# A nanobody against a Lactiplantibacillus DUF5626 family protein

The starting design was a 113-residue nanobody that sat with all three CDRs against a patch of strands and loops on its target, a DUF5626 family protein from Lactiplantibacillus.

Target sequence: MCSFTCKARATTHTYSVSEANYSWSASYKVKVVKNKIVKISNVKLHSFTGKIIGYSTAHNAKKATLTIVKSYKIVRTRIRLIATFSHGSLHVKAS

Starting nanobody: QVQLQESGGGLVQPGGSLRLSCAASGTSDPSPVMGWYRQAPGKERELVASIFRYYPPRYAESVEGRFTISRDNVKNTLYLQMNSLKPEDTAMYYCRDFKYFSWGQGTQVTVSS

The predicted pose of the binder on its target:
Amino acid sequence: MCSFTCKARATTHTYSVSEANYSWSASYKVKVVKNKIVKISNVKLHSFTGKIIGYSTAHNAKKATLTIVKSYKIVRTRIRLIATFSHGSLHVKAS
Amino acid sequence: QVQLQESGGGLVQPGGSLRLSCAASGTSDPSPVMGWYRQAPGKERELVASIFRYYPPRYAESVEGRFTISRDNVKNTLYLQMNSLKPEDTAMYYCRDFKYFSWGQGTQVTVSS
Repeated sequence: MCSFTCKARATTHTYSVSEANYSWSASYKVKVVKNKIVKISNVKLHSFTGKIIGYSTAHNAKKATLTIVKSYKIVRTRIRLIATFSHGSLHVKAS
Repeated sequence: QVQLQESGGGLVQPGGSLRLSCAASGTSDPSPVMGWYRQAPGKERELVASIFRYYPPRYAESVEGRFTISRDNVKNTLYLQMNSLKPEDTAMYYCRDFKYFSWGQGTQVTVSS
């Protein structure tokens, strides 16, 4: 328990989120201020199979998502690179 | 974070060979995907070859059969063996890490008689 005399630091951290596999790679940065996600930036993308035709980002205080749309032949696929902030750390998952 | 240092470029006659090296440092866990790009004067950088562990390497059509990408996981070094070089292979060659999207500074290859 922290009393009113306990000095809470205004902590700003920038995390790098990245994933790479046979089909694609991606990275972005996540700015966290006082344990809340406030910004996504510096999106970088590469496709090894097919073409990236678009991307978008979204976040709330605890979750950042990069959504990538790829086209390979006539098939379109959505990929999500998700960063979740919990218990003072950032957890990364791709789907 | 990863730092990349290319070497092995130079001047060579058509039909000659060169071997490029890219030493990677700053991580104990090497990126699963790395590649070589080249940039000729007045052109955009193009991906020449890439390698993902456990899968066969990939090559641009213009270099297929002449260039070979490989890596040495003990030395954490990426290689590009370039055979049967042509004047159109003249370019600055760059190593790239696709997990951290890092670039090296480049090494010049010039193919000229």

All structures and binding effects described here were computed, and none was measured at the bench. Residues are numbered sequentially along each chain, not by an antibody scheme.

In CDR1, Pro32 rested on target Ala20, and Val33 on target Asn21 and Phe48. CDR2 gathered around target Tyr22, with Tyr55 against it and Phe52 covering both it and Asn21. Binder Arg58 lay against target Tyr22 and Phe48, hydrogen bonding to both backbones and to the tyrosine side chain. In CDR3, Phe98 met target His46 and Phe48 and made a backbone hydrogen bond to Ser25, while Phe101 lay across two target strands, Ser25 to Ser27 and Lys44 to His46.

Each mutant was made from the best design so far, and its substitutions were kept only if the prediction improved.

## Arg58 to Tyr

Applied to the starting design, Arg58 to Tyr was predicted to disfavor binding strongly. The arginine had bridged target Tyr22 and Phe48, and the mutant could not be placed reliably. A rigid phenol probably cannot reproduce the spread of hydrogen bonds that a guanidinium offers.

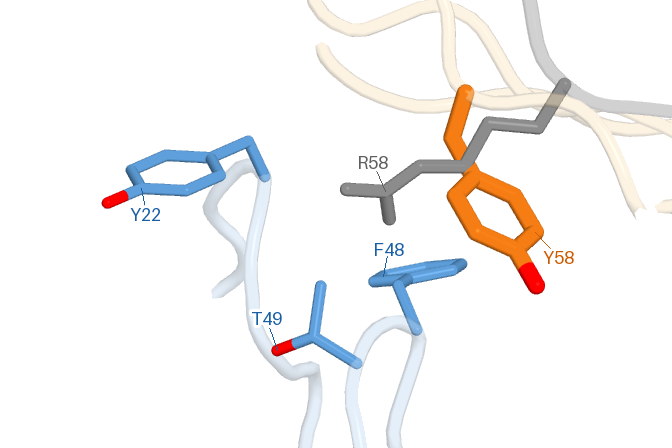
Binder Arg58 to Tyr, with the old side chain in gray, the new one in orange, and target Tyr22, Phe48 and Thr49 in blue. Throughout, dashed lines are the polar contacts of just the one model drawn; the text follows the consensus of the predictions, so the two can differ.

## Phe52 to Met and Lys99 to Gln

With Phe52 to Met and Lys99 to Gln present, the binder's modelled hold loosened greatly, and its position became uncertain. Phe52 had covered target Asn21 and Tyr22, whereas Lys99 had only grazed Ser18, Ala20 and Ser27. That made the lost ring the likelier cause, though the pair was not separated.

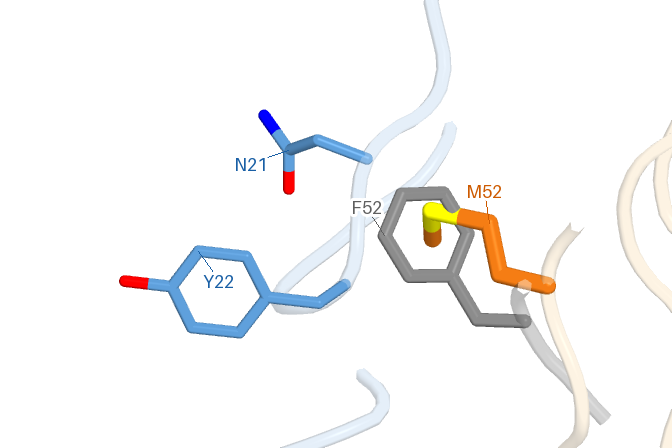
Binder Phe52 to Met beside target Asn21 and Tyr22.

## Phe52 to Leu and Arg58 to Asp

Under Phe52 to Leu and Arg58 to Asp, predicted affinity went down steeply. No dependable complex emerged. Both original side chains had leaned on target Tyr22; leucine lacks a flat face for it, and aspartate has neither the reach nor the hydrogen bond donors of arginine.

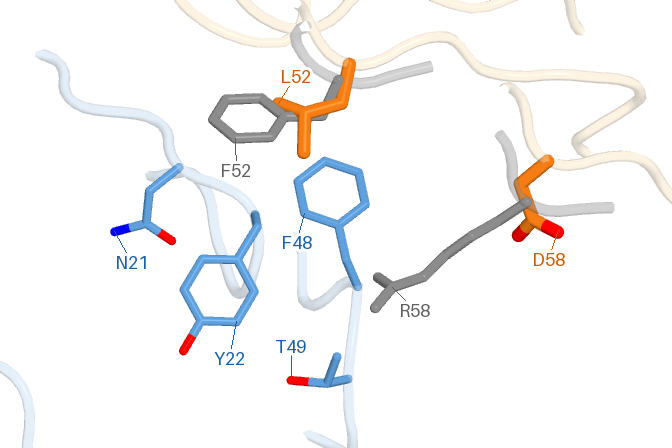
Binder Phe52 to Leu and Arg58 to Asp, with target Asn21, Tyr22, Phe48 and Thr49.

## Arg58 to His

When Arg58 to His went into the binder, predicted affinity fell. The drop was smaller than with tyrosine, although this mutant also lacked a well-defined placement. Histidine can donate a hydrogen bond, but is probably too short to link target Tyr22 and Phe48 as arginine had.

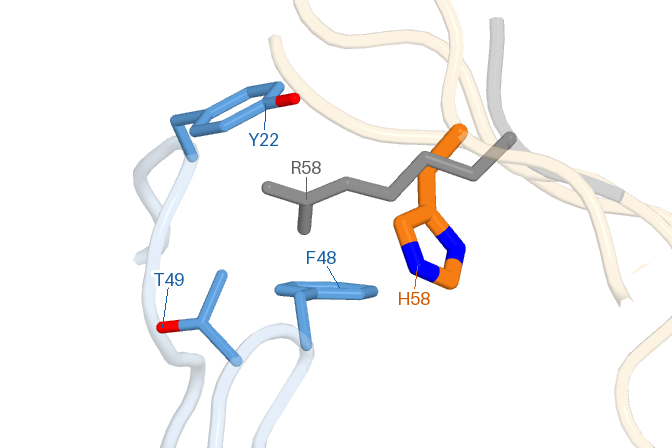
Binder Arg58 to His near target Tyr22, Phe48 and Thr49.

## Ser50 to Tyr

The Ser50 to Tyr mutant was predicted to bind tighter than the starting design, and became the best design so far. Serine had scarcely reached target Phe48, while tyrosine lay against that ring and hydrogen bonded to target His46, apparently filling unused space. Nearby, binder Phe52 traded its contact with target Asn21 for one with Phe48.

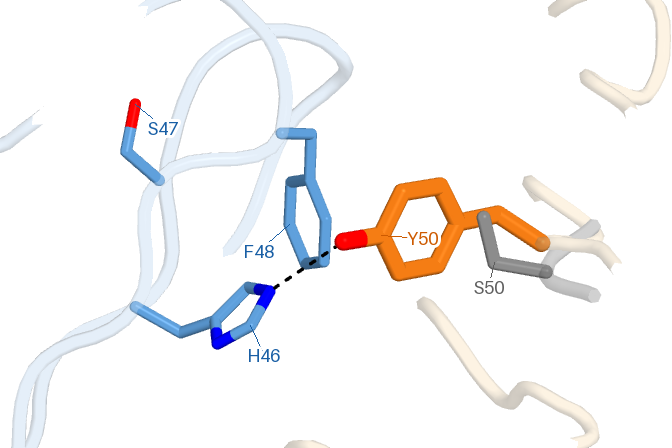
Binder Ser50 to Tyr, with target His46, Ser47 and Phe48.

## Tyr50 to Thr and Lys99 to Tyr

Applied together, Tyr50 to Thr and Lys99 to Tyr favored binding in the prediction, and both were carried forward. Threonine gave up the bond to target His46 but stayed against Phe48. Where Lys99 had only brushed the surface, Tyr99 lay along target Ser18, Glu19 and Ala20, with a backbone hydrogen bond to Ser18. Binder Phe52 regained target Asn21, and binder Pro32 left Ala20. The new grip on that strand plausibly outweighed the losses, but neither substitution was tested alone.

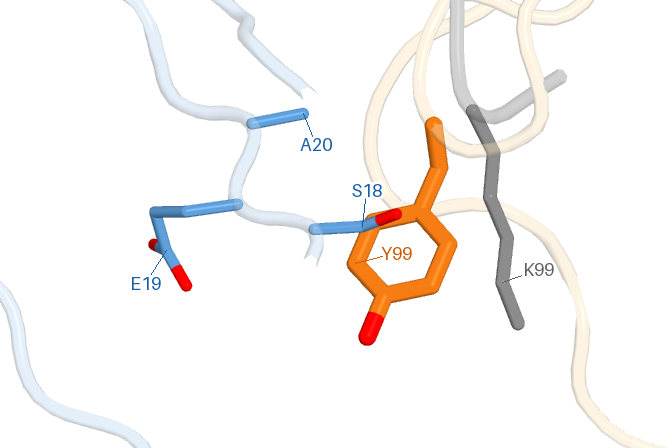
Binder Lys99 to Tyr beside target Ser18, Glu19 and Ala20.

## Val33 to Ile and Thr50 to Val

With Val33 to Ile and Thr50 to Val in place, the predicted hold loosened. Ile33 still met target Ala20, Asn21 and Phe48, and Val50 still met Phe48. The losses came next door: binder Phe52 left target Asn21, and binder Arg58 lost its hydrogen bond to Tyr22. Extra bulk at 33 or the missing hydroxyl at 50 may have unsettled these neighbors.

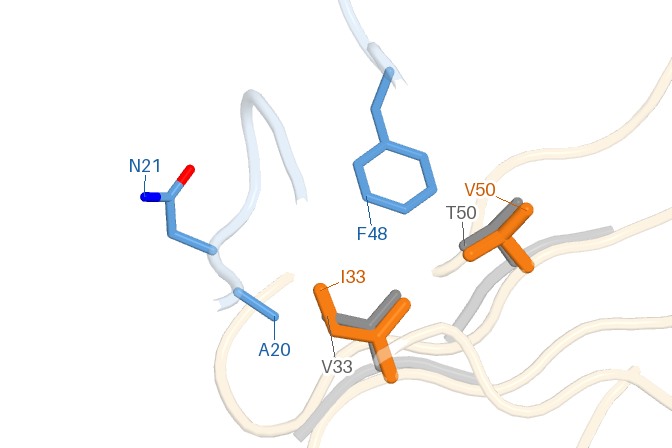
Binder Val33 to Ile and Thr50 to Val, with target Ala20, Asn21 and Phe48.

## Phe52 to Val and Arg58 to Leu

Under Phe52 to Val and Arg58 to Leu, computed affinity dropped sharply, and the mutant had no convincing seat on the target. Both original residues had touched target Tyr22 and Phe48. Their replacements were smaller, and leucine could not supply the arginine's hydrogen bonds, suggesting that hydrophobicity alone did not satisfy these loops.

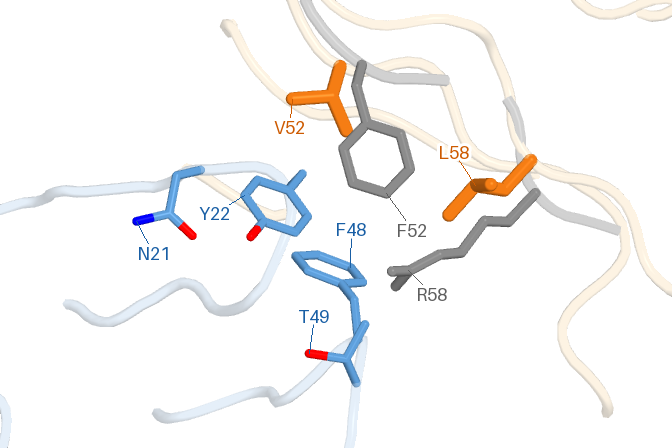
Binder Phe52 to Val and Arg58 to Leu, with target Asn21, Tyr22, Phe48 and Thr49.

## Thr50 to Ser and Tyr55 to Phe

When Thr50 to Ser and Tyr55 to Phe were introduced, predicted affinity held about level, and neither was kept. Ser50 made only glancing contact with target Phe48, while Phe55 rested on target Tyr22 as the tyrosine had. Unless opposing effects cancelled, neither the threonine methyl nor the tyrosine hydroxyl contributed much.

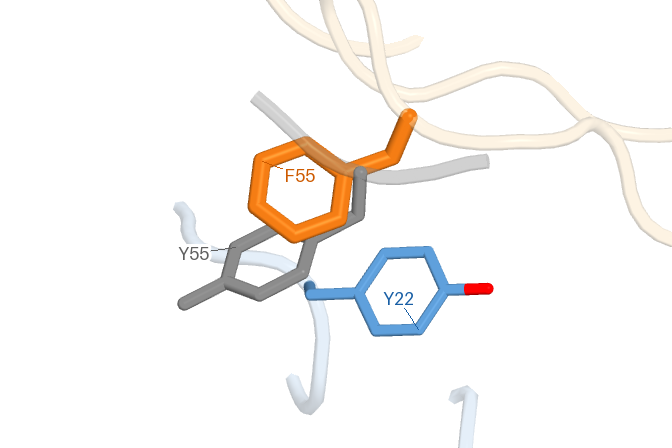
Binder Tyr55 to Phe beside target Tyr22.

## Phe98 to Leu and Phe101 to Gly

Compared with the best design so far, the mutant with Phe98 to Leu and Phe101 to Gly was predicted to bind far more weakly. Its placement was unreliable. Glycine removed the ring that had spanned two target strands, and leucine offered less surface to target His46 and Phe48, so CDR3 probably lost much of its footing.

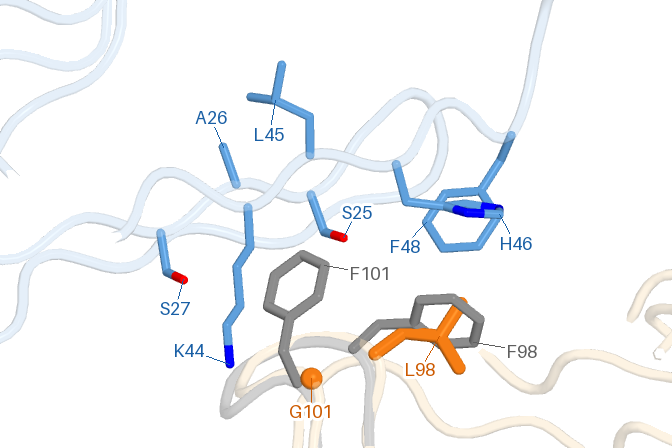
Binder Phe101 to Gly and Phe98 to Leu, laid onto the earlier design's pose, with target Ser25 to Ser27, Lys44 to His46, and Phe48.

## Phe98 to Asn and Phe101 to Thr

Applied to the best design so far, Phe98 to Asn and Phe101 to Thr heavily disfavored predicted binding. Again no trustworthy complex resulted. The target surface under these rings includes polar Ser25, Ser27 and His46, yet small polar side chains seemed a poor exchange for broad aromatic cover.

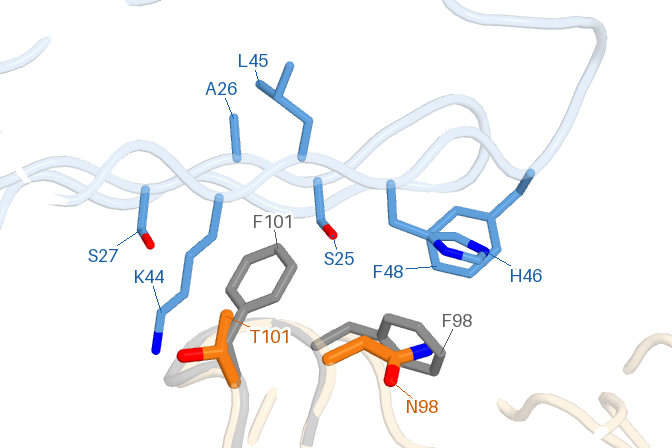
Binder Phe101 to Thr and Phe98 to Asn, overlaid on the earlier design's pose, with target Ser25 to Ser27, Lys44 to His46, and Phe48.

## Phe98 to Trp

With Phe98 to Trp present, the modelled hold loosened greatly. Tryptophan nevertheless kept the backbone hydrogen bond to target Ser25 and the contacts with His46 and Phe48, and the only loss was between binder Phe52 and target Asn21. The larger ring may have fitted awkwardly, but the contacts did not explain so large a drop.

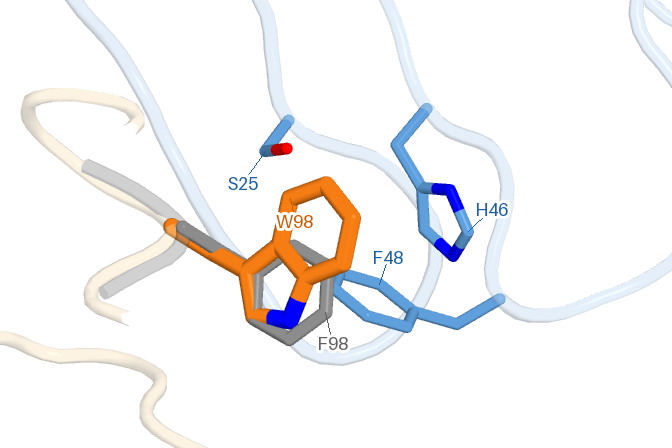
Binder Phe98 to Trp, with target Ser25, His46 and Phe48.

## Phe52 to His

Under Phe52 to His, expected affinity went down. Histidine still touched target Tyr22 and Phe48 but no longer Asn21, and binder Val33 came away from target Ala20 and Asn21. Binder Arg58 gained a hydrogen bond to the Tyr22 backbone, which evidently did not compensate. The smaller, more polar ring probably supported the local packing less well.

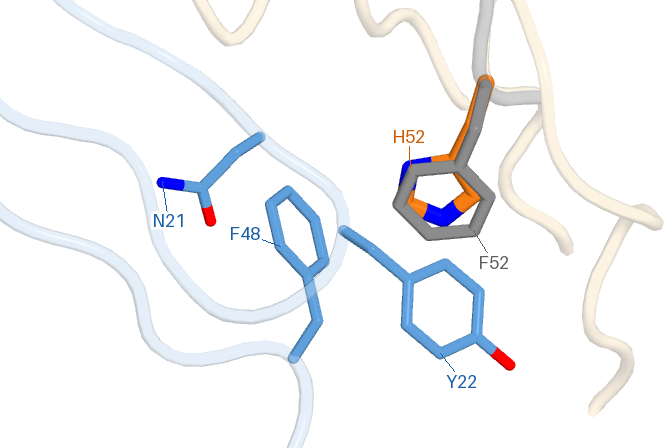
Binder Phe52 to His, with target Asn21, Tyr22 and Phe48.

## Phe98 to Ser and Tyr99 to Val

When Phe98 to Ser and Tyr99 to Val went in, predicted affinity fell steeply, leaving no clear binding arrangement. Phe98 had covered target His46 and Phe48, and Tyr99 the stretch from Ser18 to Ala20. The short replacements presumably left both patches exposed.

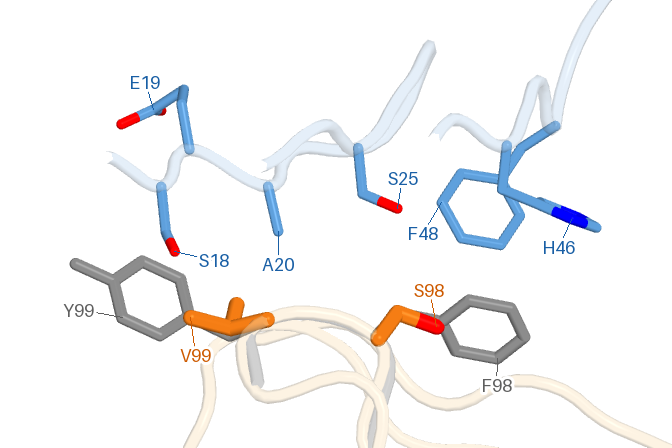
Binder Tyr99 to Val and Phe98 to Ser, laid onto the earlier design's pose, with target Ser18 to Ala20, Ser25, His46 and Phe48.

## Phe52 to Leu and Phe101 to Asn

The mutant carrying Phe52 to Leu and Phe101 to Asn was predicted to bind much more weakly than the best design so far, and could not be positioned with confidence. It lost one ring from the target's Tyr22 and Phe48 loops and another from the strands, and either loss could have been responsible.

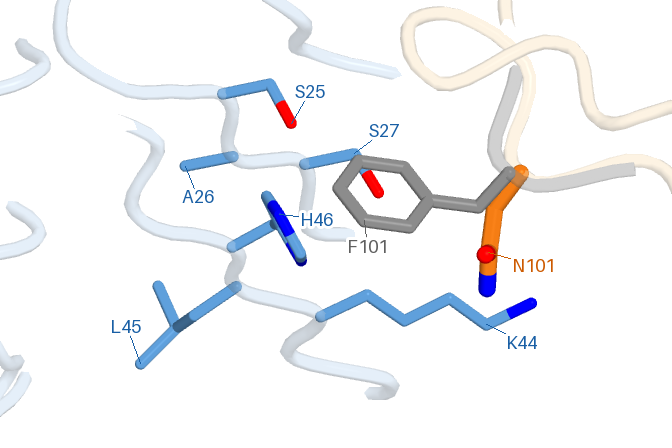
Binder Phe101 to Asn, overlaid on the earlier design's pose, with target Ser25 to Ser27 and Lys44 to His46.

## Tyr55 to Met and Phe101 to Trp

Applied to the best design so far, Tyr55 to Met and Phe101 to Trp favored predicted binding, and both were carried forward. Met55 kept the contact with target Tyr22. Trp101 covered the same strands as phenylalanine and added a hydrogen bond to target Ser27. An indole, broad and flat with an NH donor, seems well suited to this partly polar surface, although the methionine may have shared in the gain.

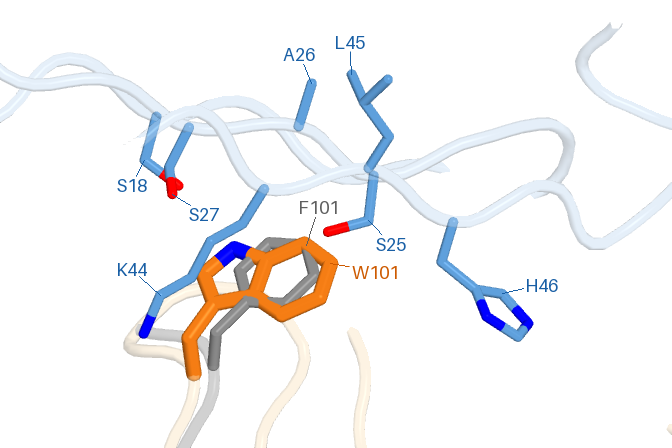
Binder Phe101 to Trp, with target Ser18, Ser25 to Ser27, and Lys44 to His46.

## Thr50 to Phe and Phe52 to Ser

With Thr50 to Phe and Phe52 to Ser present, the computed hold loosened greatly and the complex was poorly defined. Thr50 had touched target Phe48, and Phe52 had spanned Asn21, Tyr22 and Phe48. Since position 50 had accepted tyrosine in an earlier background, losing the ring at 52 was the likelier problem.

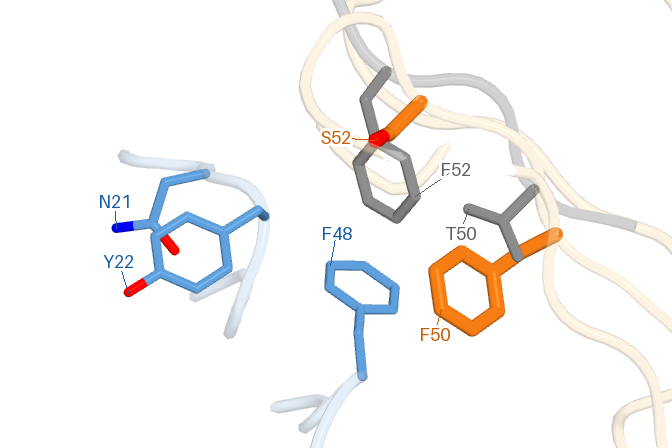
Binder Phe52 to Ser and Thr50 to Phe, with target Asn21, Tyr22 and Phe48.

## The final design

The best design overall came from the Tyr55 to Met and Phe101 to Trp mutant, which also differed from the start by Ser50 to Thr and Lys99 to Tyr. It was predicted to bind far better than the starting nanobody, with a confidently modelled interface.

Final sequence: QVQLQESGGGLVQPGGSLRLSCAASGTSDPSPVMGWYRQAPGKERELVATIFRYMPPRYAESVEGRFTISRDNVKNTLYLQMNSLKPEDTAMYYCRDFYYWSWGQGTQVTVSS

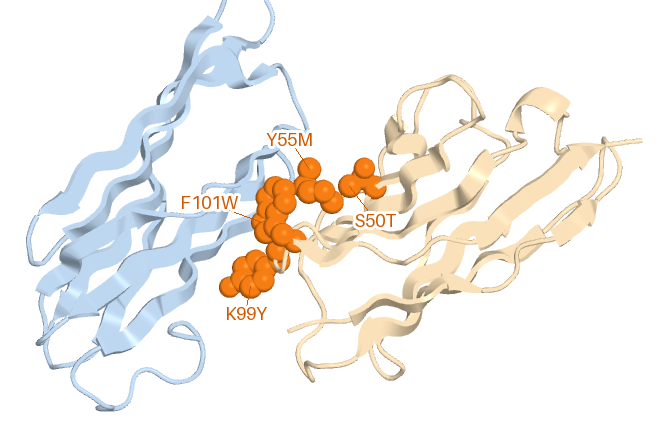
The whole final complex, with the target in pale blue, the binder in pale orange and the side chains that differ from the start as orange spheres.

## What this target wants from a binder

At the target's Tyr22 and Phe48 loops, the predictions favored phenylalanine at binder position 52 for packing and arginine at 58 for long-reaching hydrogen bonds. Every mutant that replaced either fared worse, including those with histidine alone at one or the other.

Over the target's strands, they favored three aromatic residues in CDR3: Phe98 against His46 and the adjoining Phe48, Tyr99 along Ser18 to Ala20, and Trp101 across Ser25 to Ser27 and Lys44 to His46. The last two each arrived with a second substitution, so their individual worth remained an inference. Ring size had to suit the position, since tryptophan at 98 was very costly.

Binder positions 50 and 55 were more forgiving. Serine, threonine or tyrosine served near target Phe48, and tyrosine, phenylalanine or methionine against target Tyr22. The predictions argued against pairing Ile33 with Val50, and above all against giving up Arg58 or exchanging the rings at 52, 98 and 101 for small, polar or aliphatic side chains.